Scientist: The target is Gene 85 protein, from Caudoviricetes.
Target sequence: MTEELVNHLFEAIVVENVKRANANMAEPYNHSVYKFHEDRIDRLVTTLADGNEALRDQFYEALFDITWDGVAWAKKVFAEISRDIAEG
Starting binder, a nanobody: EVQLVESGGGLVQAGDSLRLSCTASGRTSDVRVMAWFRQAPGKEREFVSVISLSSGKADYADSVRGRFSISADSAKNTVYLQMNSLKPEDTAVYYCAVAKFIPFLLERLVHSVDHWGQGTQVTVSS

This is the structural model for those sequences.
């Protein structure tokens, strides 16, 4: 698998993870849409890793970190807004 | 196929501590986060705590933050929940959960759970 193809597939995973985020935060929440994006990410990661379990773990670890950092940022922003409203 | 074995539940007094444990076995390659949920009678199952097996990063529901502590032994696919300063409102069936994905809204983690344990009863009398 060429470096160019690997980069393209990784970019597809990142884009799909954004769609998963949007589906997860959507109102009203549609579980089928959220699950669709989970499943597509799993298929992309599995295809890209091509039986290399260490590489598969690295992709999932990167996805976790990106997601975790985004959650932490959102919680911080919400707490600041809520505090400002209560004080204002 | 993943099996989850929970232990440590029981009947205690308000202010007491309990430690729950849960071990995942079977096809654990997709066990990436482990979590605890709880369900009181007549209520929906609610998020309690989550931990990443690879990074050790953890988070808690606001109702238990500062009283409960989650930890993991990733080599054994085992998660622990140390529950201190227990209150009657902590009375529930506690469920171990495993997932491949963490959601962006942790209150929606219930929708990403791949496998559930059978639950262990925790009862806190006043």
């Amino acid at each position: 698998m060429t470096e160019e193809l690997v980069n393209h597939l990784f970019e597809a995973i990142v884009v799909e993870n954004v769609k998963r985020a949007n589906a997860n935060m959507a109102e009203p929440y549609n579980h089928s849409v959220y699950k669709f994006h989970e499943d597509r990410i799993d298929r992309l990661v599995t295809t890209l890793a091509d039986g290399n379990e260490a590489l598969r773990d690295q992709f999932y670890e990167a996805l976790f970190d990106i997601t975790w950092d985004g959650v932490a940022w959102a919680k911080k922003v919400f707490a600041e807004i809520s505090r400002d409203i209560a004080e204002g | 196929e993943v099996q989850l074995v929970e232990s440590g539940g029981g009947l205690v007094q308000a202010g007491d501590s309990l430690r729950l444990s849960c071990t995942a076995s079977g096809r654990t390659s997709d066990v990436r986060v482990m979590a605890w949920f709880r369900q009181a009678p007549g209520k929906e199952r609610e998020f309690v705590s989550v931990i990443s097996l690879s990074s050790g990063k953890a988070d808690y529901a606001d109702s238990v933050r500062g009283r409960f502590s989650i930890s993991a032994d990733s080599a054994k696919n085992t998660v622990y929940l140390q529950m201190n300063s227990l209150k009657p409102e902590d009375t529930a069936v506690y469920y171990c959960a495993v997932a491949k994905f963490i959601p962006f809204l942790l209150e929606r983690l219930v929708h990403s759970v791949d496998h559930w344990g059978q639950g262990t009863q925790v009862t806190v009398s006043s």
Every structure and effect we discuss is computed: a prediction model judges the interface, and no experiment has confirmed any of it. Suppose someone swaps in K57W. Would that be an upgrade for binding?

Colleague: No, a large predicted downgrade. K57, counting straight along the chain, sits in the binder's CDR2. Its side chain lies against the target's F64 and W68 and forms a salt bridge with D65. With W57 the model settles on no reliable placement, so there are no new contacts to read. Tryptophan is aromatic enough for F64 and W68, but it has no charge to offer D65, which may be part of the problem. K57 stays.

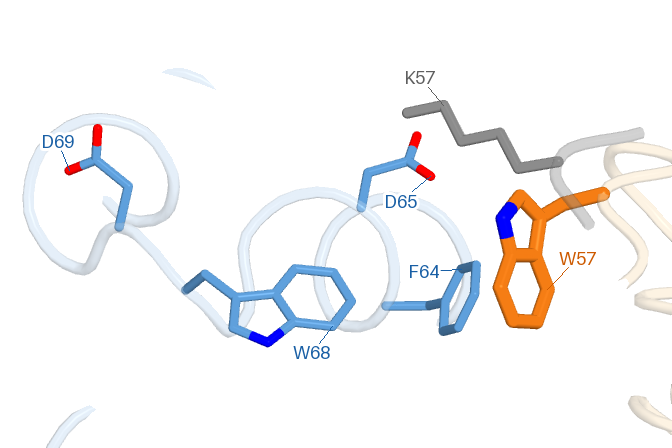
K57W in close-up, with the target's F64, D65, W68 and D69; old side chain gray, new one orange, target residues blue. Only one of the repeated predictions is pictured each time, with dashes for its possible hydrogen bonds; only those that persist from model to model count as bonds in the text.

Scientist: Next, two CDR1 changes together, S29Y/R32N. Could you give me your verdict: a help, a hindrance, or neither for binding the target?

Colleague: Neither, really, by the prediction. S29 only grazes the target's R56, and Y29 does little more against E53 and D57. R32 has a salt bridge with D57 and packs against Y60, but its positive charge also sits near R56. N32 keeps only the Y60 contact. Losing an attraction and a repulsion together may roughly cancel out. The best design so far is still the start.

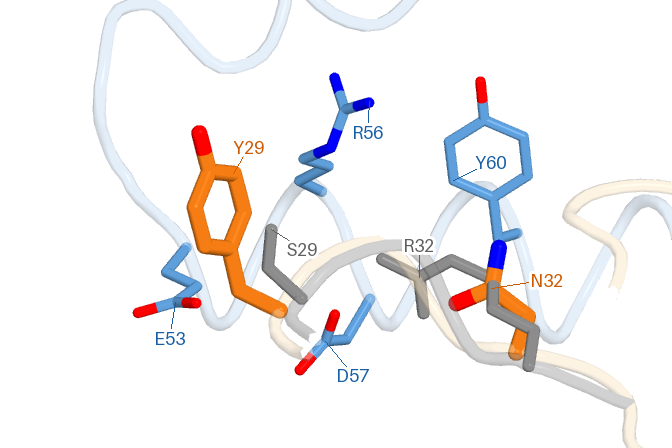
R32N and S29Y in close-up, with the target's E53, R56, D57 and Y60.

Scientist: Would you keep the K57I/F104V mutant or drop it?

Colleague: Drop it; predicted binding suffers badly. F104, in CDR3, packs against the target's R20, A21, M25, T67 and V71, and its backbone hydrogen-bonds to N24. K57 has the contacts we just covered. The model finds no dependable pose for the double mutant. Isoleucine, like tryptophan, lacks lysine's charge, though the pair can't tell us how much of the damage comes from V104.

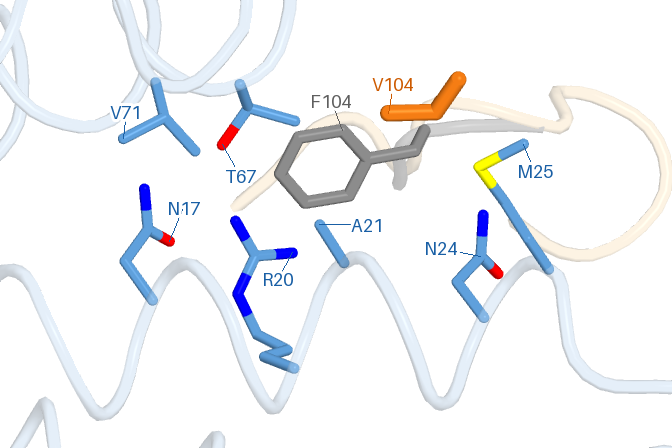
F104V in close-up, with the target's N17, R20, A21, N24, M25, T67 and V71.

Scientist: How would S55Y/L105A change the interaction with the target?

Colleague: It would weaken it greatly, according to the model. S55 in CDR2 just brushes F64. L105 in CDR3 packs against M25, and its backbone hydrogen-bonds to N24. Once both change, the predicted pose is too uncertain to interpret. One side chain grows and the other shrinks, and nothing here separates their effects.

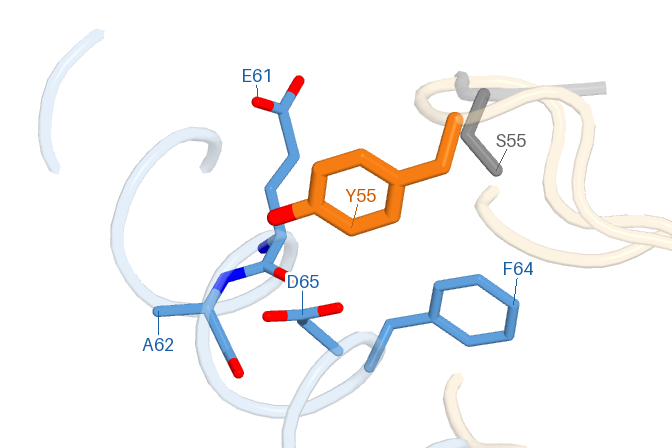
S55Y in close-up, with the target's E61, A62, F64 and D65.

Scientist: Suppose someone swaps in S54R, also in CDR2. Would that be an upgrade?

Colleague: No, more of a wash in the prediction. S54 has only a glancing contact with E61. R54 packs against E61 and forms a salt bridge with D57, while the binder's K57 picks up one with D69. That looks like a gain on paper, yet the contacts don't explain why it brings no benefit. S54 stays.

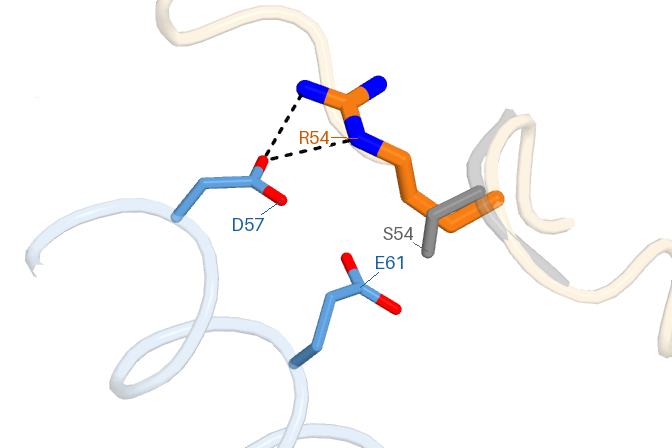
S54R in close-up, with the target's D57 and E61.

Scientist: Your verdict on S52N/S112K: a help, a hindrance, or neither?

Colleague: A serious hindrance, as modelled. S52 in CDR2 packs against F64, and S112 in CDR3 hydrogen-bonds to Y34 and E38. The model can't place the double mutant with any confidence. K112 would bring a positive charge towards E38, which sounds favorable, but it is also much longer than serine and may not fit. The pair leaves N52's share unknown.

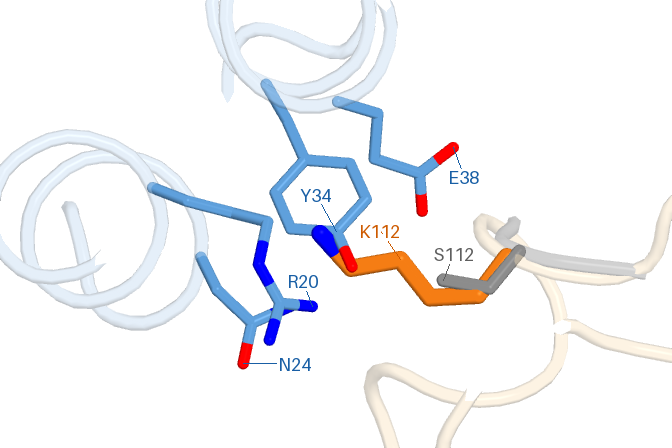
S112K in close-up, the variant laid onto the earlier design's pose, with the target's R20, N24, Y34 and E38.

Scientist: Would you keep F101W/L105M, both in CDR3, or drop it?

Colleague: Either way; predicted binding doesn't shift, so the best design so far stands. F101 packs against R20, E38, I41 and Y60. W101 keeps all of that and adds packing and a hydrogen bond to D42. M105 keeps L105's contacts with N24 and M25. Elsewhere, S112 loses its hydrogen bonds to Y34 and E38, which may offset the gain.

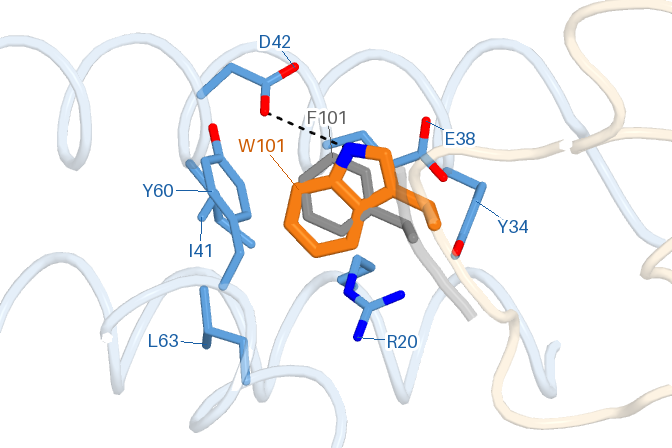
F101W in close-up, with the target's R20, Y34, E38, I41, D42, Y60 and L63.

Scientist: How would S52R/I102W change the interaction with the target?

Colleague: It would strengthen it, the model predicts, so both changes carry forward. S52 packs against F64; R52 does too, and adds a salt bridge with E61. In CDR3, I102 and W102 make the same contacts: a backbone hydrogen bond to R20 and packing on F64, T67 and W68. The new pairing of opposite charges probably helps, but the two changes aren't tested apart.

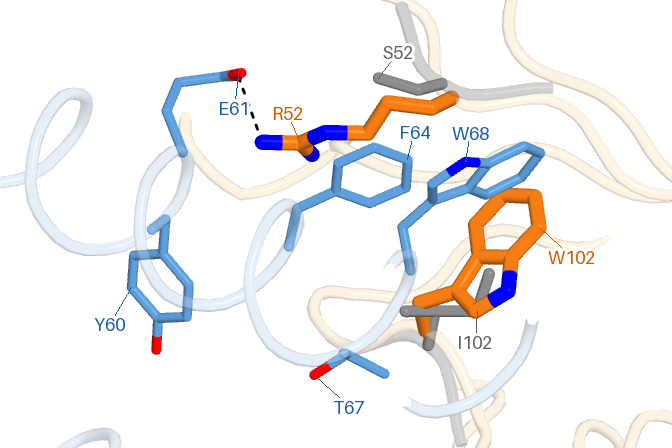
I102W and S52R in close-up, with the target's Y60, E61, F64, T67 and W68.

Scientist: On top of those, suppose someone swaps in F104I/L109F. Would that be an upgrade?

Colleague: Yes, a predicted upgrade, and both changes join the best design so far. I104 still packs against R20, A21, N24 and M25, but gives up T67, V71 and the backbone hydrogen bond to N24. Position 109, also in CDR3, has no lasting contact with the target before or after. The contacts don't explain the gain, and it can't be assigned to either change.

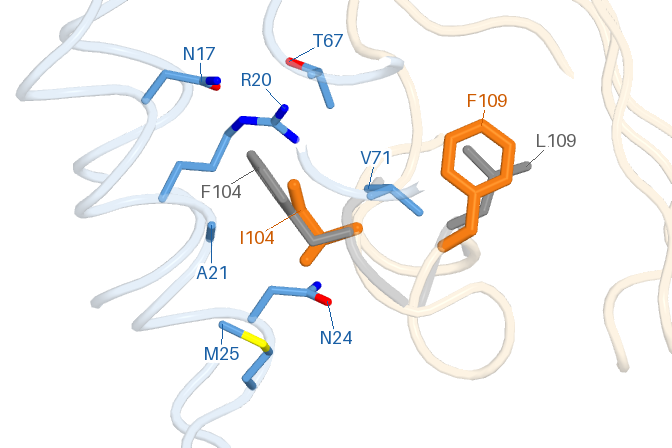
F104I and L109F in close-up, with the target's N17, R20, A21, N24, M25, T67 and V71.

Scientist: Your verdict on D59K/F101L: a help, a hindrance, or neither?

Colleague: A hindrance, by the prediction. D59 in CDR2 has a salt bridge with the target's K75; K59 instead hydrogen-bonds to the backbone of W68. In CDR3, L101 still touches R20, I41 and Y60 but loses E38 and L63. Leucine is smaller than phenylalanine and probably covers less of this surface. Still, the loss belongs to the pair, and both residues revert.

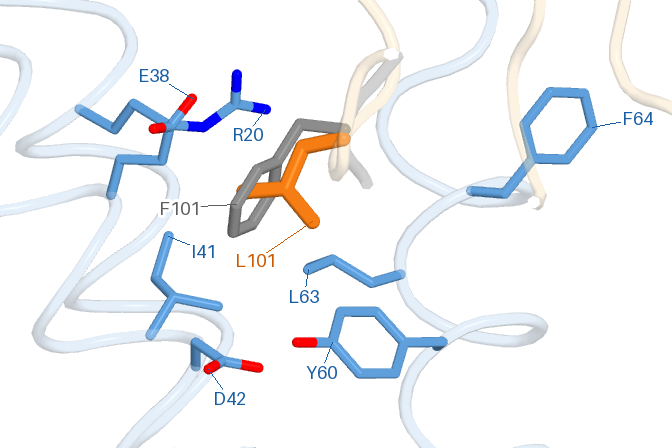
F101L in close-up, with the target's R20, E38, I41, D42, Y60, L63 and F64.

Scientist: Would you keep K100G/S112D or drop it?

Colleague: Either way; no real change in binding is expected. K100 in CDR3 packs against D42 and Y60, and G100 merely skims F64. D112 keeps the hydrogen bond to Y34 but loses the one to E38, and now sets a negative charge near that glutamate. Meanwhile R32 trades its salt bridge with D57 for one with D42, which may make up some of the difference. The best design so far is unchanged.

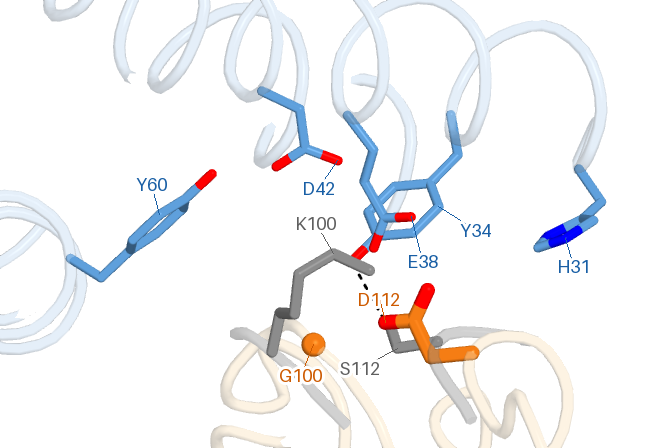
S112D and K100G in close-up, with the target's H31, Y34, E38, D42 and Y60.

Scientist: Position 102 holds tryptophan now. How would W102P change the interaction with the target?

Colleague: It would strengthen it, in the model's view, and since this change is made alone, the gain is its own. P102 keeps the backbone hydrogen bond to R20 and packs against R20, L63, F64 and T67. It gives up W68, but V50 now packs there and V33 packs on F64. The smaller side chain may leave room for those two valines. P102 carries forward.

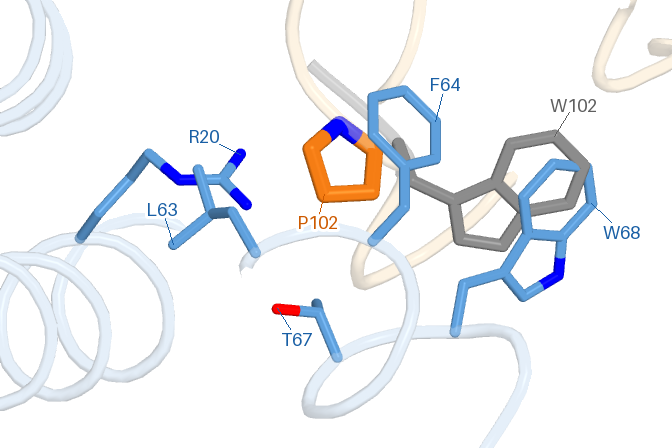
W102P in close-up, with the target's R20, L63, F64, T67 and W68.

Scientist: Suppose someone swaps in S29Y/P103L. Would that be an upgrade?

Colleague: No, a predicted downgrade. Y29 again only grazes the target, near E53 and R56. In CDR3, P103 packs against W68, and so does L103. Farther off, L105 loses its backbone hydrogen bond to N24 and K100 loses D42. The contacts at the changed positions don't account for the drop, so the reason stays open.

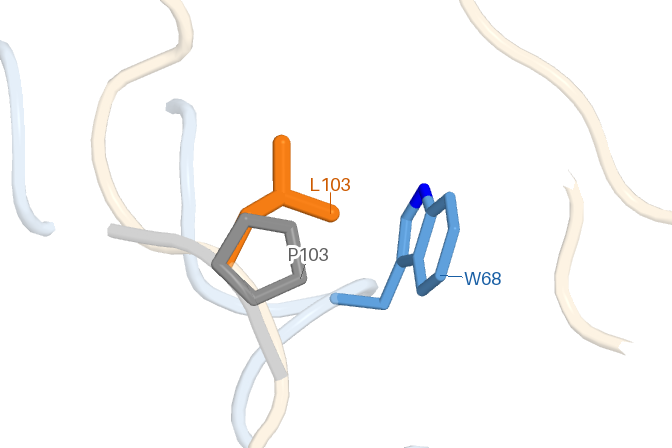
P103L in close-up, with the target's W68.

Scientist: Your verdict on L105G/S112N: a help, a hindrance, or neither?

Colleague: Neither, really, as predicted. G105 has no side chain to pack on M25, and the backbone hydrogen bond to N24 goes too. N112 still hydrogen-bonds to Y34 but not to E38. In return, H111 hydrogen-bonds to N24, and D114 forms a salt bridge with K35. Those gains may balance the losses. The best design so far keeps L105 and S112.

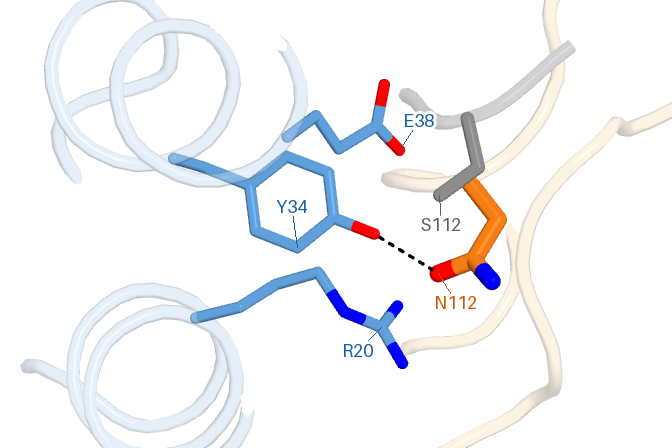
S112N in close-up, with the target's R20, Y34 and E38.

Scientist: Would you keep the S112Y mutant or drop it?

Colleague: Drop it; binding is predicted to suffer badly, and here the change is on its own. S112 hydrogen-bonds to Y34 and E38. Y112 packs against Y34 and makes neither hydrogen bond. Tyrosine is far bulkier than serine, and there may be too little room for it.

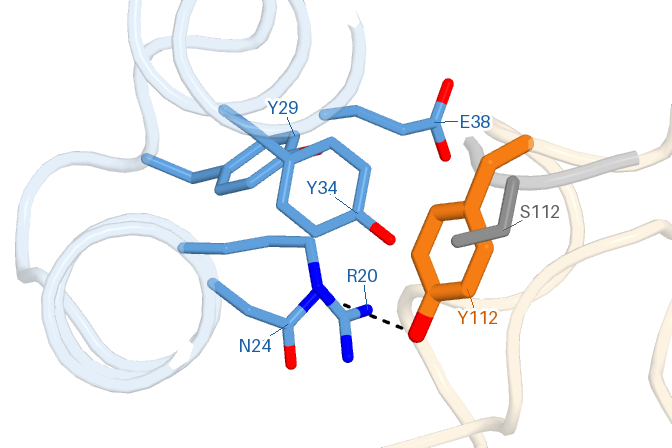
S112Y in close-up, with the target's R20, N24, Y29, Y34 and E38.

Scientist: How would D30E/I51M change the interaction with the target?

Colleague: It likely wouldn't change it, going by the model. D30 in CDR1 has a salt bridge with R56, which E30 loses despite carrying the same charge. I51 in CDR2 just grazes W68, and M51 has no lasting contact. The R56 pairing may therefore count for little. Neither change is adopted.

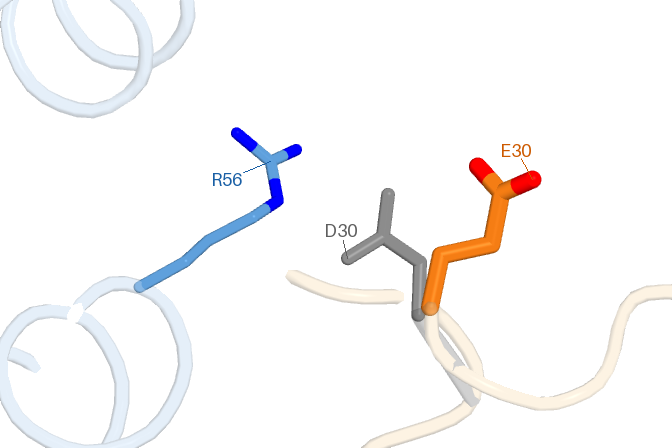
D30E in close-up, with the target's R56.

Scientist: Suppose someone swaps in P102Y. Would that be an upgrade?

Colleague: No, a large predicted downgrade. Y102 packs on F64 and W68, but loses the backbone hydrogen bond to R20 and the packing on R20, L63 and T67. V33 and V50 also lose their contacts. W102 kept the R20 bond and the T67 packing, so losing them is a likelier cause than aromatic character itself. P102 stays.

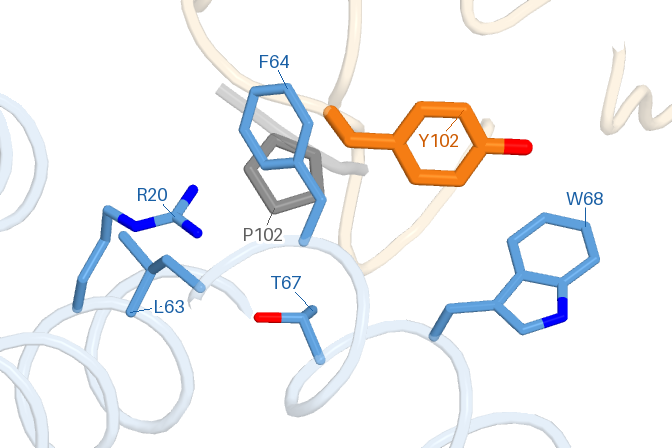
P102Y in close-up, with the target's R20, L63, F64, T67 and W68.

Scientist: Your verdict on R52I/S54Y, both in CDR2: a help, a hindrance, or neither?

Colleague: A hindrance, the model suggests. In the best design so far, R52 forms salt bridges with E61, D65 and D69 and packs on F64 and W68. I52 keeps only the packing. Y54 hydrogen-bonds to D65 and the backbone of E61, and packs on E61 and F64. Isoleucine has no charge to answer those three acids, and Y54's new contacts apparently don't compensate, though the pair isn't separated.

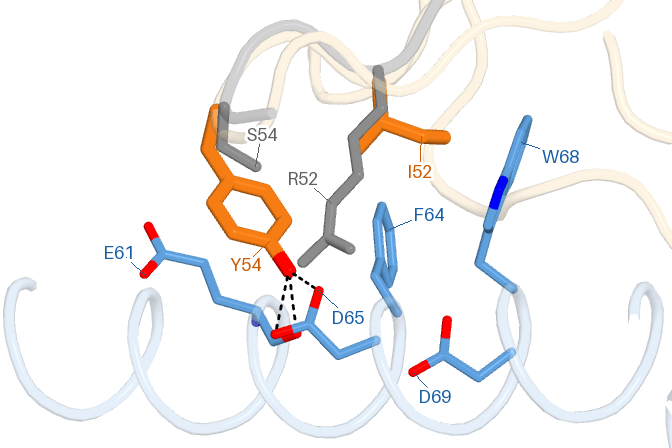
R52I and S54Y in close-up, with the target's E61, F64, D65, W68 and D69.

Scientist: So which design comes out best overall?

Colleague: The one carrying S52R, I102P, F104I and L109F, predicted to bind far better than the start.
Final sequence: EVQLVESGGGLVQAGDSLRLSCTASGRTSDVRVMAWFRQAPGKEREFVSVIRLSSGKADYADSVRGRFSISADSAKNTVYLQMNSLKPEDTAVYYCAVAKFPPILLERFVHSVDHWGQGTQVTVSS

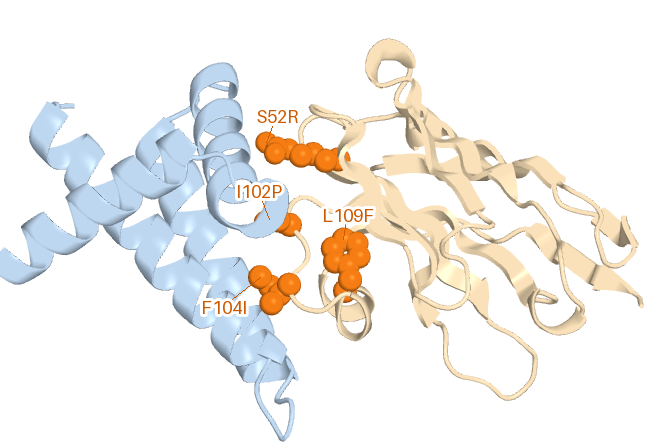
The whole final complex, target pale blue and binder pale orange, with the side chains that differ from the start as orange spheres.

Scientist: What does this target want from a binder, then?

Colleague: The predictions favor nonpolar side chains against its helical surface, with positive charge beside its acids. At 102, a compact proline that keeps the backbone bond to R20 and packs on L63, F64 and T67 does best; avoid tyrosine. At 101, a large aromatic seems to suit R20, I41 and Y60: tryptophan holds even, while leucine loses in a pair. At 104, isoleucine is favored, though it arrives with L109F.

In CDR2, arginine at 52 suits E61, D65 and D69, and lysine at 57 is best left alone, since both uncharged replacements fail badly, one of them in a pair. At 112, keep a small polar residue: asparagine and aspartate hold even in pairs, tyrosine fails alone, and lysine fails in a pair. Positions 29 and 30 look less demanding, and 105 gives mixed results, always in pairs. Above all, an extra contact isn't a promise of better binding: S54R gains a salt bridge and the prediction doesn't move.